# A nanobody against a RelE/ParE toxin: which side chains suit the site?

An arginine on a helix of the target is the most distinctive residue of this site: a long, positively charged side chain among mostly greasy neighbours. The target is a type II toxin-antitoxin system RelE/ParE family toxin from Actinomadura, and the binder is a nanobody. Every structure here is modelled, and every effect on binding is a computer estimate of the interface, not a laboratory result.

Target sequence: MHGVVRDPDEAEVVDWLVSLTPVQLARVDAVCGLLAMEGTGLGMPLSRPLGDRVWELRINLHPKDIRITYWFPGHDRIVLLTVFRKTRDAEHAQVTRAKQAQKVCEAEHDTDQIISIIETPEGP

Starting nanobody sequence: QVQLQESGGGLVQAGGSLRLSCAVSGSGSIILIVDWYRQAPGKQRELVASLVVTGRTDYADSVKGRFTITRDNAKNTVYLQMNSLKPEDTAVYYCHALAIPRTDYVEFYDYWGQGTQVTVSS

Modelled complex:
């Protein structure tokens, strides 16, 4: 079972989470919980790989079509990297940005010393 | 498509107990949250208890310590155990599920049961 972990230095994802309504946050939390349980097995439509060890979580917070990028640093952890609203044609720059964020995250953090705050759920 | 069927409501004396059941059926969707809501006459529908797919639970302050939400995966059923019932718990209780289909279309869907009456006499 994987825990969902956000990068402790990633203000973007934290800032976005605090901007959500309680209903929106509950929905995002539930999907992140499912990601933590399924890991790489989550699959479409909720998740797809972007290459270079980066993945995309896909959430519709109607009317906004949201993408949250993430990666697996090891030790059953999942680190959230960036968040963006999907528009028709803007994806290439966002994918590049997410891949750069992963490289920074890996270079700045020892996997055994990543300090992140995602409750890993106790299995039922 | 997801369908929810509540059962277990009825009349009970104050201090008594009831267990509500919500049978969840249907395929092609992932159930993310199953909740219980209640609505008393003249009042707004209020959240009573939540069970997230991860196993995490949450409760309204008015029922915390008295109500317990659980899941039986073998029966695909979610329960609300209601102990130490009070007249103010009198309401129609609704099961609600938040689901996502496994198709290429990513949407949250809300499903509701028809409700079950709980009446607590003094």
């Amino acid at each position: 079972m994987h825990g969902v972990v956000r990068d402790p230095d990633e203000a973007e994802v934290v800032d976005w989470l605090v901007s959500l309504t309680p209903v929106q946050l509950a929905r995002v939390d539930a999907v992140c919980g499912l990601l933590a349980m399924e890991g790489t097995g989550l699959g479409m439509p909720l998740s797809r790989p972007l290459g270079d060890r980066v993945w995309e979580l896909r959430i519709n917070l109607h009317p906004k079509d949201i993408r949250i990028t993430y990666w697996f640093p090891g030790h059953d952890r999942i680190v959230l990297l960036t968040v963006f609203r999907k528009t028709r044609d803007a994806e290439h720059a966002q994918v590049t940005r997410a891949k750069q964020a992963q490289k920074v995250c890996e270079a700045e953090h020892d996997t055994d010393q990543i300090i992140s705050i995602i409750e890993t759920p106790e299995g039922p | 498509q997801v369908q929810l069927q509540e059962s277990g409501g009825g009349l009970v004396q104050a201090g008594g107990s009831l267990r509500l059941s919500c049978a969840v059926s249907g395929s092609g969707s992932i159930i993310l949250i199953v909740d219980w809501y209640r609505q008393a006459p003249g009042k707004q529908r209020e959240l009573v208890a939540s069970l997230v797919v991860t196993g995490r639970t949450d409760y309204a302050d008015s029922v915390k310590g008295r109500f317990t939400i659980t899941r039986d995966n073998a029966k695909n059923t979610v329960y609300l155990q209601m102990n130490s019932l009070k007249p103010e718990d009198t309401a129609v209780y609704y099961c609600h599920a938040l689901a996502i289909p496994r198709t290429d279309y990513v949407e949250f869907y809300d499903y509701w049961g028809q409700g079950t009456q709980v009446t607590v006499s003094s």

Residues are numbered sequentially along each chain, so nanobody numbers may differ from antibody schemes. The arginine is target R27. In the starting model, nanobody D110 forms a salt bridge with it, while L98 and F108 lie against it. Nearby, nanobody L32 and I33 cover the target helix at A30 and L34, R56 pairs with target D29, and V106 and I100 reach the loop at P45 and L46. This starting design is the first template; each mutant is compared with the template of the moment.

## 1. L32→F + I100→R

Q: What happens when CDR1 receives a larger aromatic side chain at 32 and CDR3 a positive charge at 100?

A: The mutant is predicted to bind far worse, so the template stays. L32 sits on target A30 and L34, and I100 on target L46; with both mutations, no reliable placement is predicted. A charged arginine probably suits greasy L46 poorly, but the pair doesn't show which mutation does the harm.

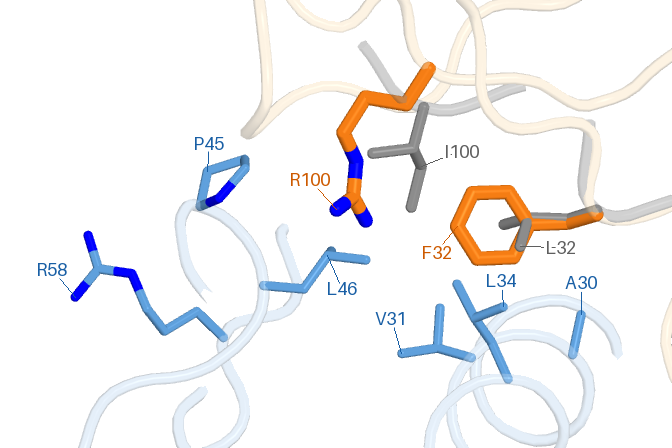
L32→F + I100→R near target A30, V31, L34, P45, L46 and R58, with the old side chains gray, the new ones orange and the target's residues blue. The close-ups each come from a single predicted structure, whose polar contacts are dashed; only those that persist from model to model count as bonds in the text.

## 2. T54→V + V106→H

Q: How does the template respond to a greasier residue at 54 in CDR2 together with a histidine at 106 in CDR3?

A: It ranks far lower, and the template is kept. T54 touches target G33, and V106 nestles against target P45, L46 and R58. The mutant has no dependable modelled pose. Histidine's polarity may fit the P45 and L46 surface badly, though the effect of T54→V can't be separated.

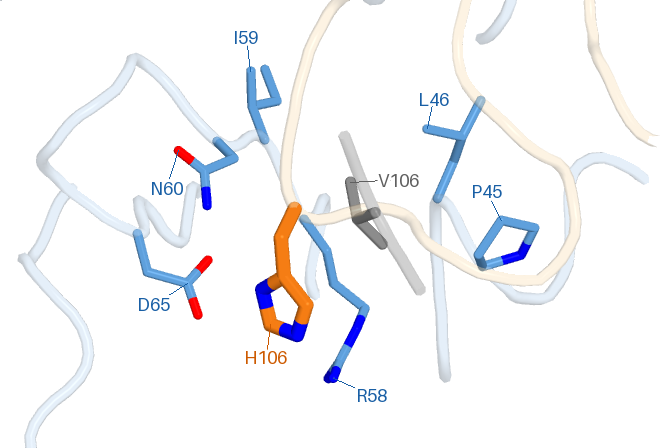
V106→H near target P45, L46, R58, I59, N60 and D65.

## 3. L32→T

Q: Can a shorter, more polar side chain serve at position 32 in CDR1?

A: No, this mutation is predicted to be very harmful, and the template is unchanged. Leucine covers target A30 and L34, whereas the threonine mutant can't be placed with confidence. As the only mutation here, it carries the effect itself, probably because threonine offers less greasy surface to the helix.

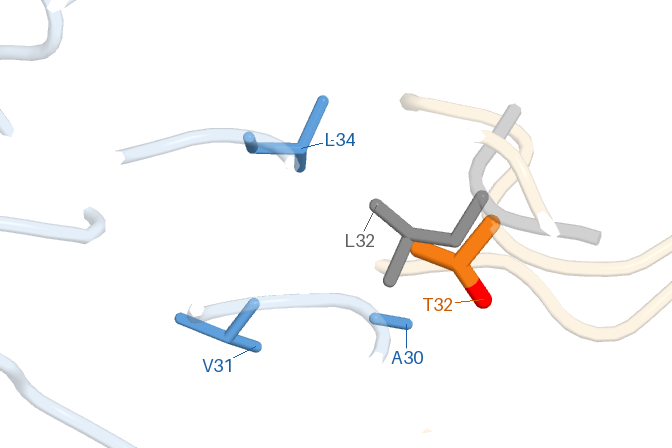
L32→T near target A30, V31 and L34.

## 4. L98→W

Q: What does a large aromatic side chain do at position 98 in CDR3?

A: It is predicted to be helpful: the mutant ranks higher and becomes the template. L98 meets only target R27, while W98 covers R27, V31 and I59. Some contacts elsewhere are lost, including F108 with R27, and others appear, such as L32 with V31. The broader aromatic surface is a likely reason for the gain.

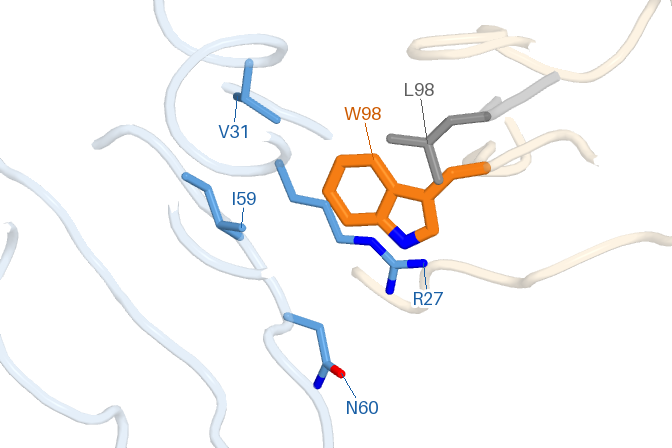
L98→W near target R27, V31, I59 and N60.

## 5. W98→Q + P101→W

Q: What if position 98 becomes a polar glutamine while a tryptophan is placed three residues along CDR3?

A: This mutant is predicted to bind far worse, and W98 stays in the template. W98 lies over target R27, V31 and I59, while P101 has no steady contact with the target. No trustworthy pose emerges for the pair. Losing the aromatic surface at 98 may matter, but P101→W could also contribute.

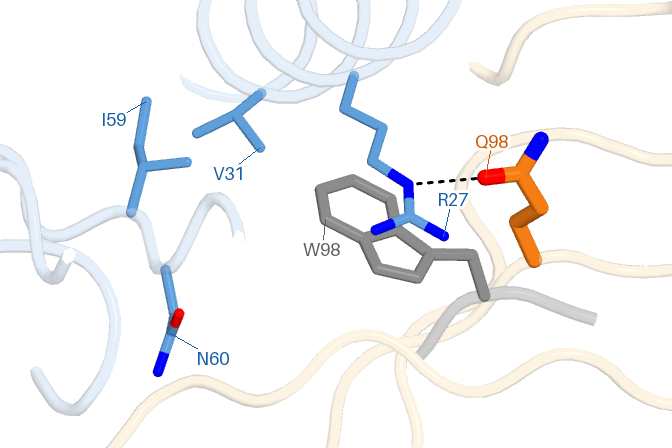
W98→Q near target R27, V31, I59 and N60.

## 6. D104→P

Q: Does a proline at position 104 in CDR3 change anything, given that it removes a negative charge?

A: It does: the mutant ranks lower, and the template remains as it was. Neither D104 nor P104 has a steady contact with the target, and nanobody F108 even gains one with target R58. The contacts don't explain the harm.

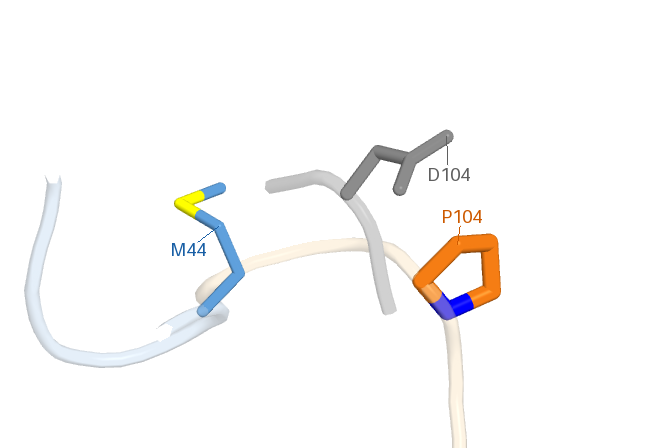
D104→P near target M44.

## 7. V106→L + Y109→D

Q: How do a slightly larger greasy side chain at 106 and a negative charge at 109 fare together in CDR3?

A: Together they are predicted to bind better, and both enter the template. V106 rests on target R58; L106 keeps that contact and adds P45. Position 109 has no steady target contact before or after, and L32 loses its contact with A30. Leucine's extra reach may help, but the share due to Y109→D is unknown.

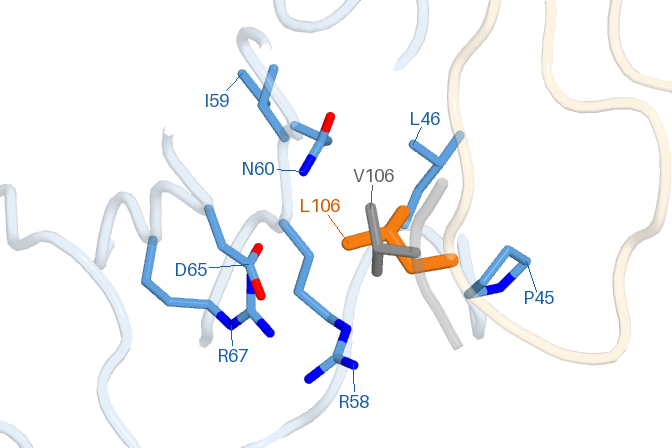
V106→L near target P45, L46, R58, I59, N60, D65 and R67.

## 8. W98→L

Q: With the template now changed elsewhere, does position 98 tolerate a return to leucine?

A: The mutation is predicted to be very harmful, so tryptophan is retained. W98 covers target R27 and V31, but L98 holds only R27. L32 regains A30 and L34, yet I33 loses R27 and F108 loses L46. Leucine's smaller, non-aromatic side chain is a plausible cause, since this is the only mutation.

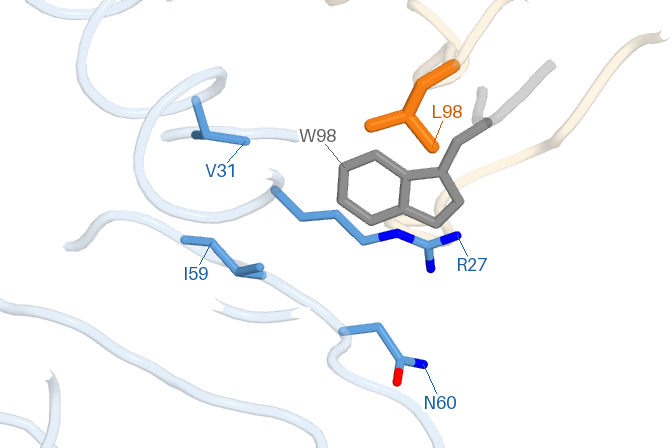
W98→L near target R27, V31, I59 and N60.

## 9. T54→S + R56→Y

Q: In CDR2, what follows from trimming position 54 to serine and replacing the charged R56 with tyrosine?

A: The mutant ranks lower, and neither mutation is kept. T54 touches target G33 and M37, contacts that S54 makes only weakly. R56 has a salt bridge with target D29; Y56 gives that up for a faint contact with target P121. Losing the charge pair is a reasonable suspect, though the two mutations aren't separated here.

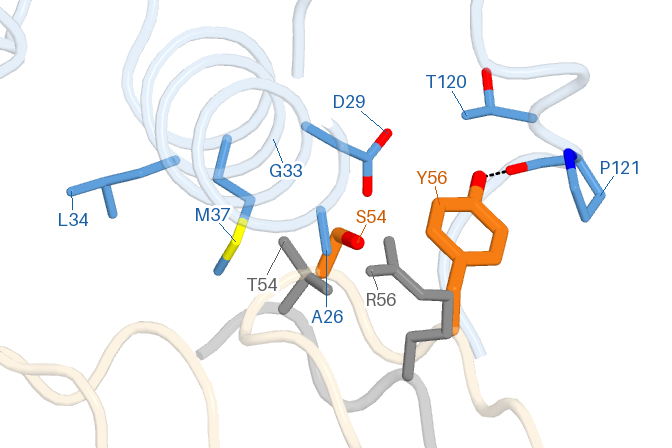
T54→S + R56→Y near target A26, D29, G33, L34, M37, T120 and P121.

## 10. L32→I

Q: Is the exact shape of the greasy side chain at position 32 important?

A: Apparently not much: the mutation is predicted to be harmless, with binding about the same. It isn't carried forward, so L32 remains. Leucine rests on target V31, while isoleucine lightly meets A30, V31 and L34. Their similar size and greasiness probably account for the even result.

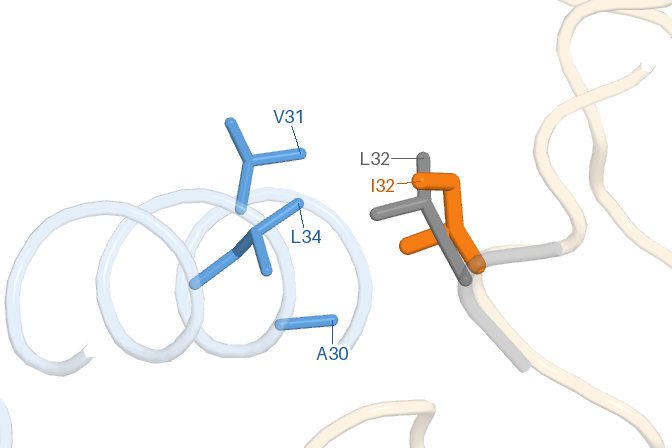
L32→I near target A30, V31 and L34.

## 11. T54→S + F108→Y

Q: What comes of pairing serine at 54 in CDR2 with a hydroxyl added to the aromatic ring at 108 in CDR3?

A: The pair is predicted to be helpful, and both mutations join the template. S54 has weaker contact with target G33 and M37 than T54 had. F108 covers target V31, L46, I59 and N60; Y108 gives up L46, gains R58, and its side chain hydrogen-bonds to the backbone of R58. That bond is a likely contributor, though the pair leaves credit unassigned.

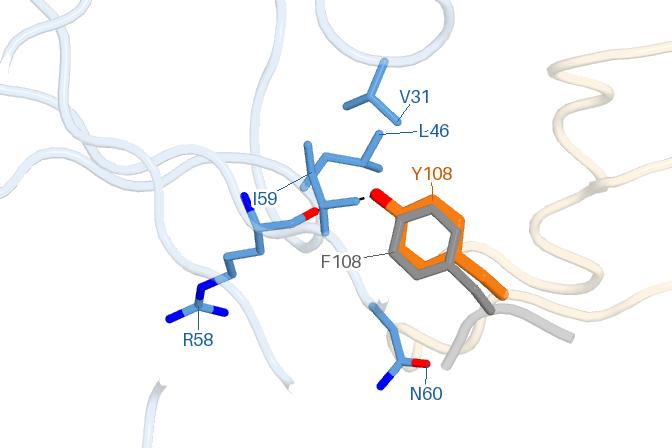
F108→Y near target V31, L46, R58, I59 and N60.

## 12. L106→Y + D110→V

Q: Can CDR3 take a bulky aromatic at 106 while the negative charge at 110 becomes a greasy valine?

A: The mutant is predicted to bind far worse, leaving the template in place. L106 fits against target P45, L46 and R58, but Y106 keeps only P45. D110 has a salt bridge with target R27, where V110 makes only slight contact. Losing that charge pair probably hurts, although the change at 106 may hurt too.

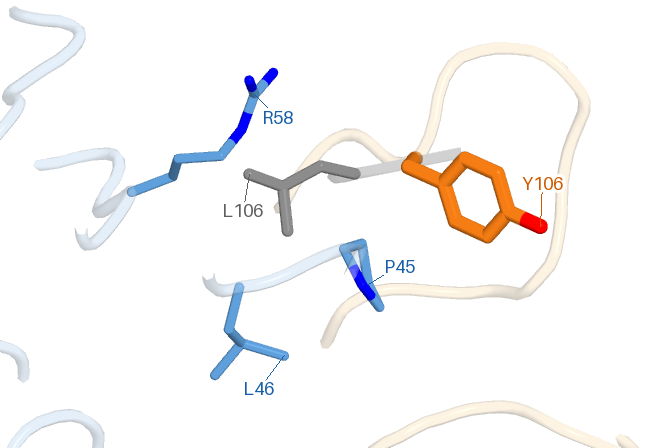
L106→Y near target P45, L46 and R58.

## 13. W98→D

Q: Since target R27 is positively charged, would an acidic residue at position 98 suit it?

A: Even so, this mutant ranks far lower, and W98 stays. D98 does form a salt bridge with R27, but the contact W98 had with target V31 is gone and the whole pose shifts. L106 loses P45 and L46, though its backbone gains a hydrogen bond to target N60. The new charge pair seemingly can't replace the tryptophan's broad aromatic surface.

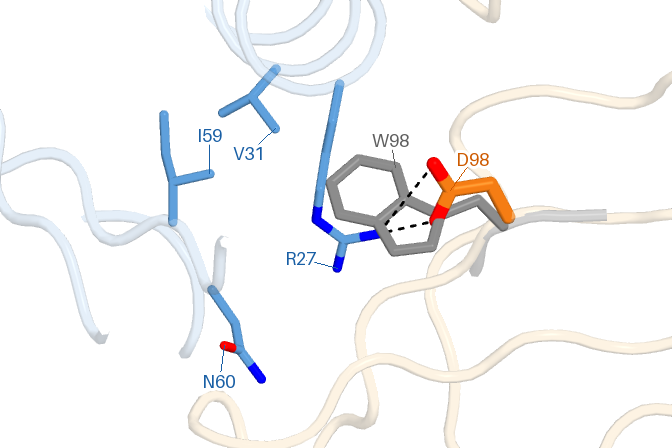
W98→D near target R27, V31, I59 and N60.

## 14. W98→S + D110→K

Q: What if two CDR3 neighbours of target R27 change at once, to a small serine at 98 and a positive lysine at 110?

A: Binding is predicted to be far worse, and the template is unchanged. W98 covers target R27 and V31, and D110 pairs with R27; the mutant yields no believable pose. Lysine would bring like charge towards R27, a likely problem, but the loss of tryptophan is mixed in with it.

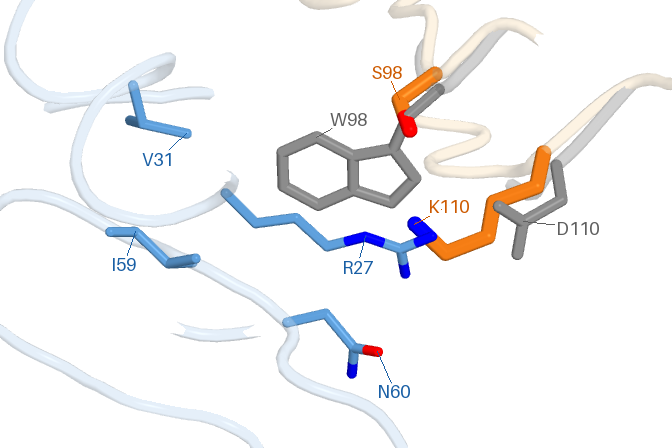
W98→S + D110→K near target R27, V31, I59 and N60.

## 15. W98→L + L106→I

Q: How do two greasy replacements in CDR3 behave together, leucine at 98 and isoleucine at 106?

A: They rank far lower as a pair, and neither is adopted. L98 just grazes target R27, where W98 covers R27 and V31. I106 loses the contacts of L106 with target P45, L46 and R58, while its backbone hydrogen-bonds to N60 in a shifted pose. W98→L was also very harmful alone on an earlier template, so it may drive this result; the part played by L106→I is unclear.

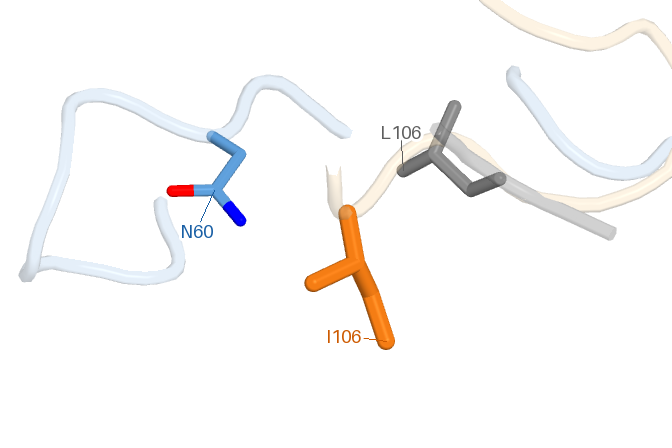
L106→I near target N60.

## 16. L32→M + L106→I

Q: Do a longer, flexible methionine at 32 and a branched isoleucine at 106 keep the interface working?

A: The mutant is predicted to bind far worse, and the template stands. Yet M32 keeps the contacts of L32 with target A30, V31 and L34 and adds L46, while I106 keeps those of L106 with P45, L46 and R58. The contacts don't explain the drop, and the pair doesn't show which mutation causes it.

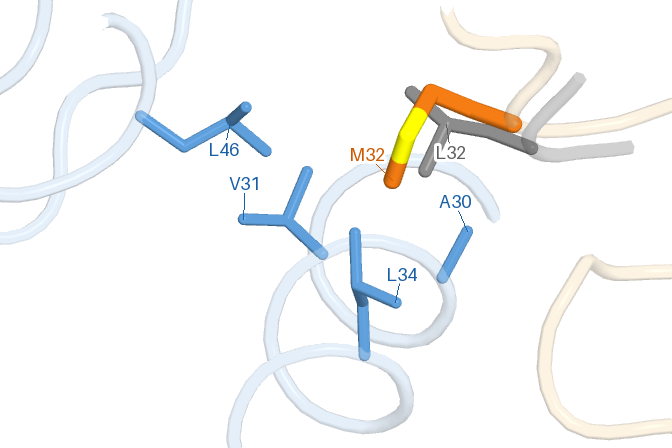
L32→M near target A30, V31, L34 and L46.

## The final design

The best design is the template from mutant 11. It carries T54→S, L98→W, V106→L, F108→Y and Y109→D, and is predicted to bind far better than the starting nanobody.

Final nanobody sequence: QVQLQESGGGLVQAGGSLRLSCAVSGSGSIILIVDWYRQAPGKQRELVASLVVSGRTDYADSVKGRFTITRDNAKNTVYLQMNSLKPEDTAVYYCHAWAIPRTDYLEYDDYWGQGTQVTVSS

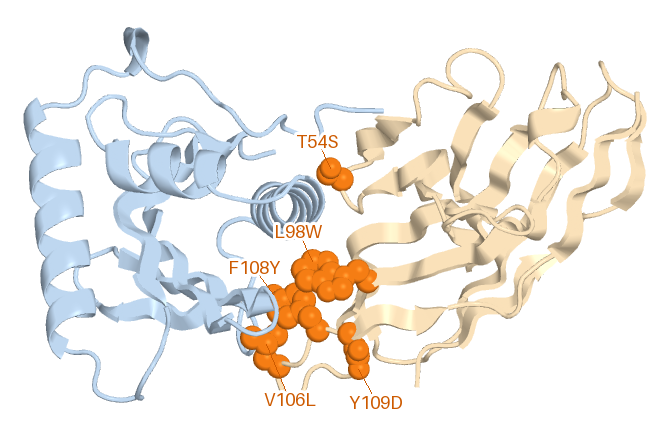
The whole final complex, with the target pale blue, the binder pale orange and the side chains that differ from the start as orange spheres.

## What this target wants from a binder

Q: Which nanobody positions carry the interface, and what should each offer?

A: The predictions favor a tryptophan at 98, lying over target R27 and V31. Leucine and aspartate each rank far lower there when tested alone, and glutamine and serine do so in pairs. Position 32 wants a greasy side chain against the helix at A30, V31 and L34: leucine and isoleucine rank about equally, while threonine is harmful. Phenylalanine and methionine fail only in pairs, so they remain uncertain.

Leucine looks best at 106, facing target P45, L46 and R58, although every mutation there came with another. Tyrosine at 108 is favored with similar doubt, for its ring and its hydrogen bond to the R58 backbone. Keeping the negative charge of D110 near R27, and the positive charge of R56 near target D29, seems wise; their replacements were tested only in pairs. I100 is best left greasy against L46, on equally shared evidence.

What to avoid is a small, polar or acidic residue at 98, a polar one at 32, and proline at 104, where the harm has no visible cause. The broader lesson is that matching one charge on R27 isn't enough: the predictions favor charge pairs around a broad, greasy and aromatic surface.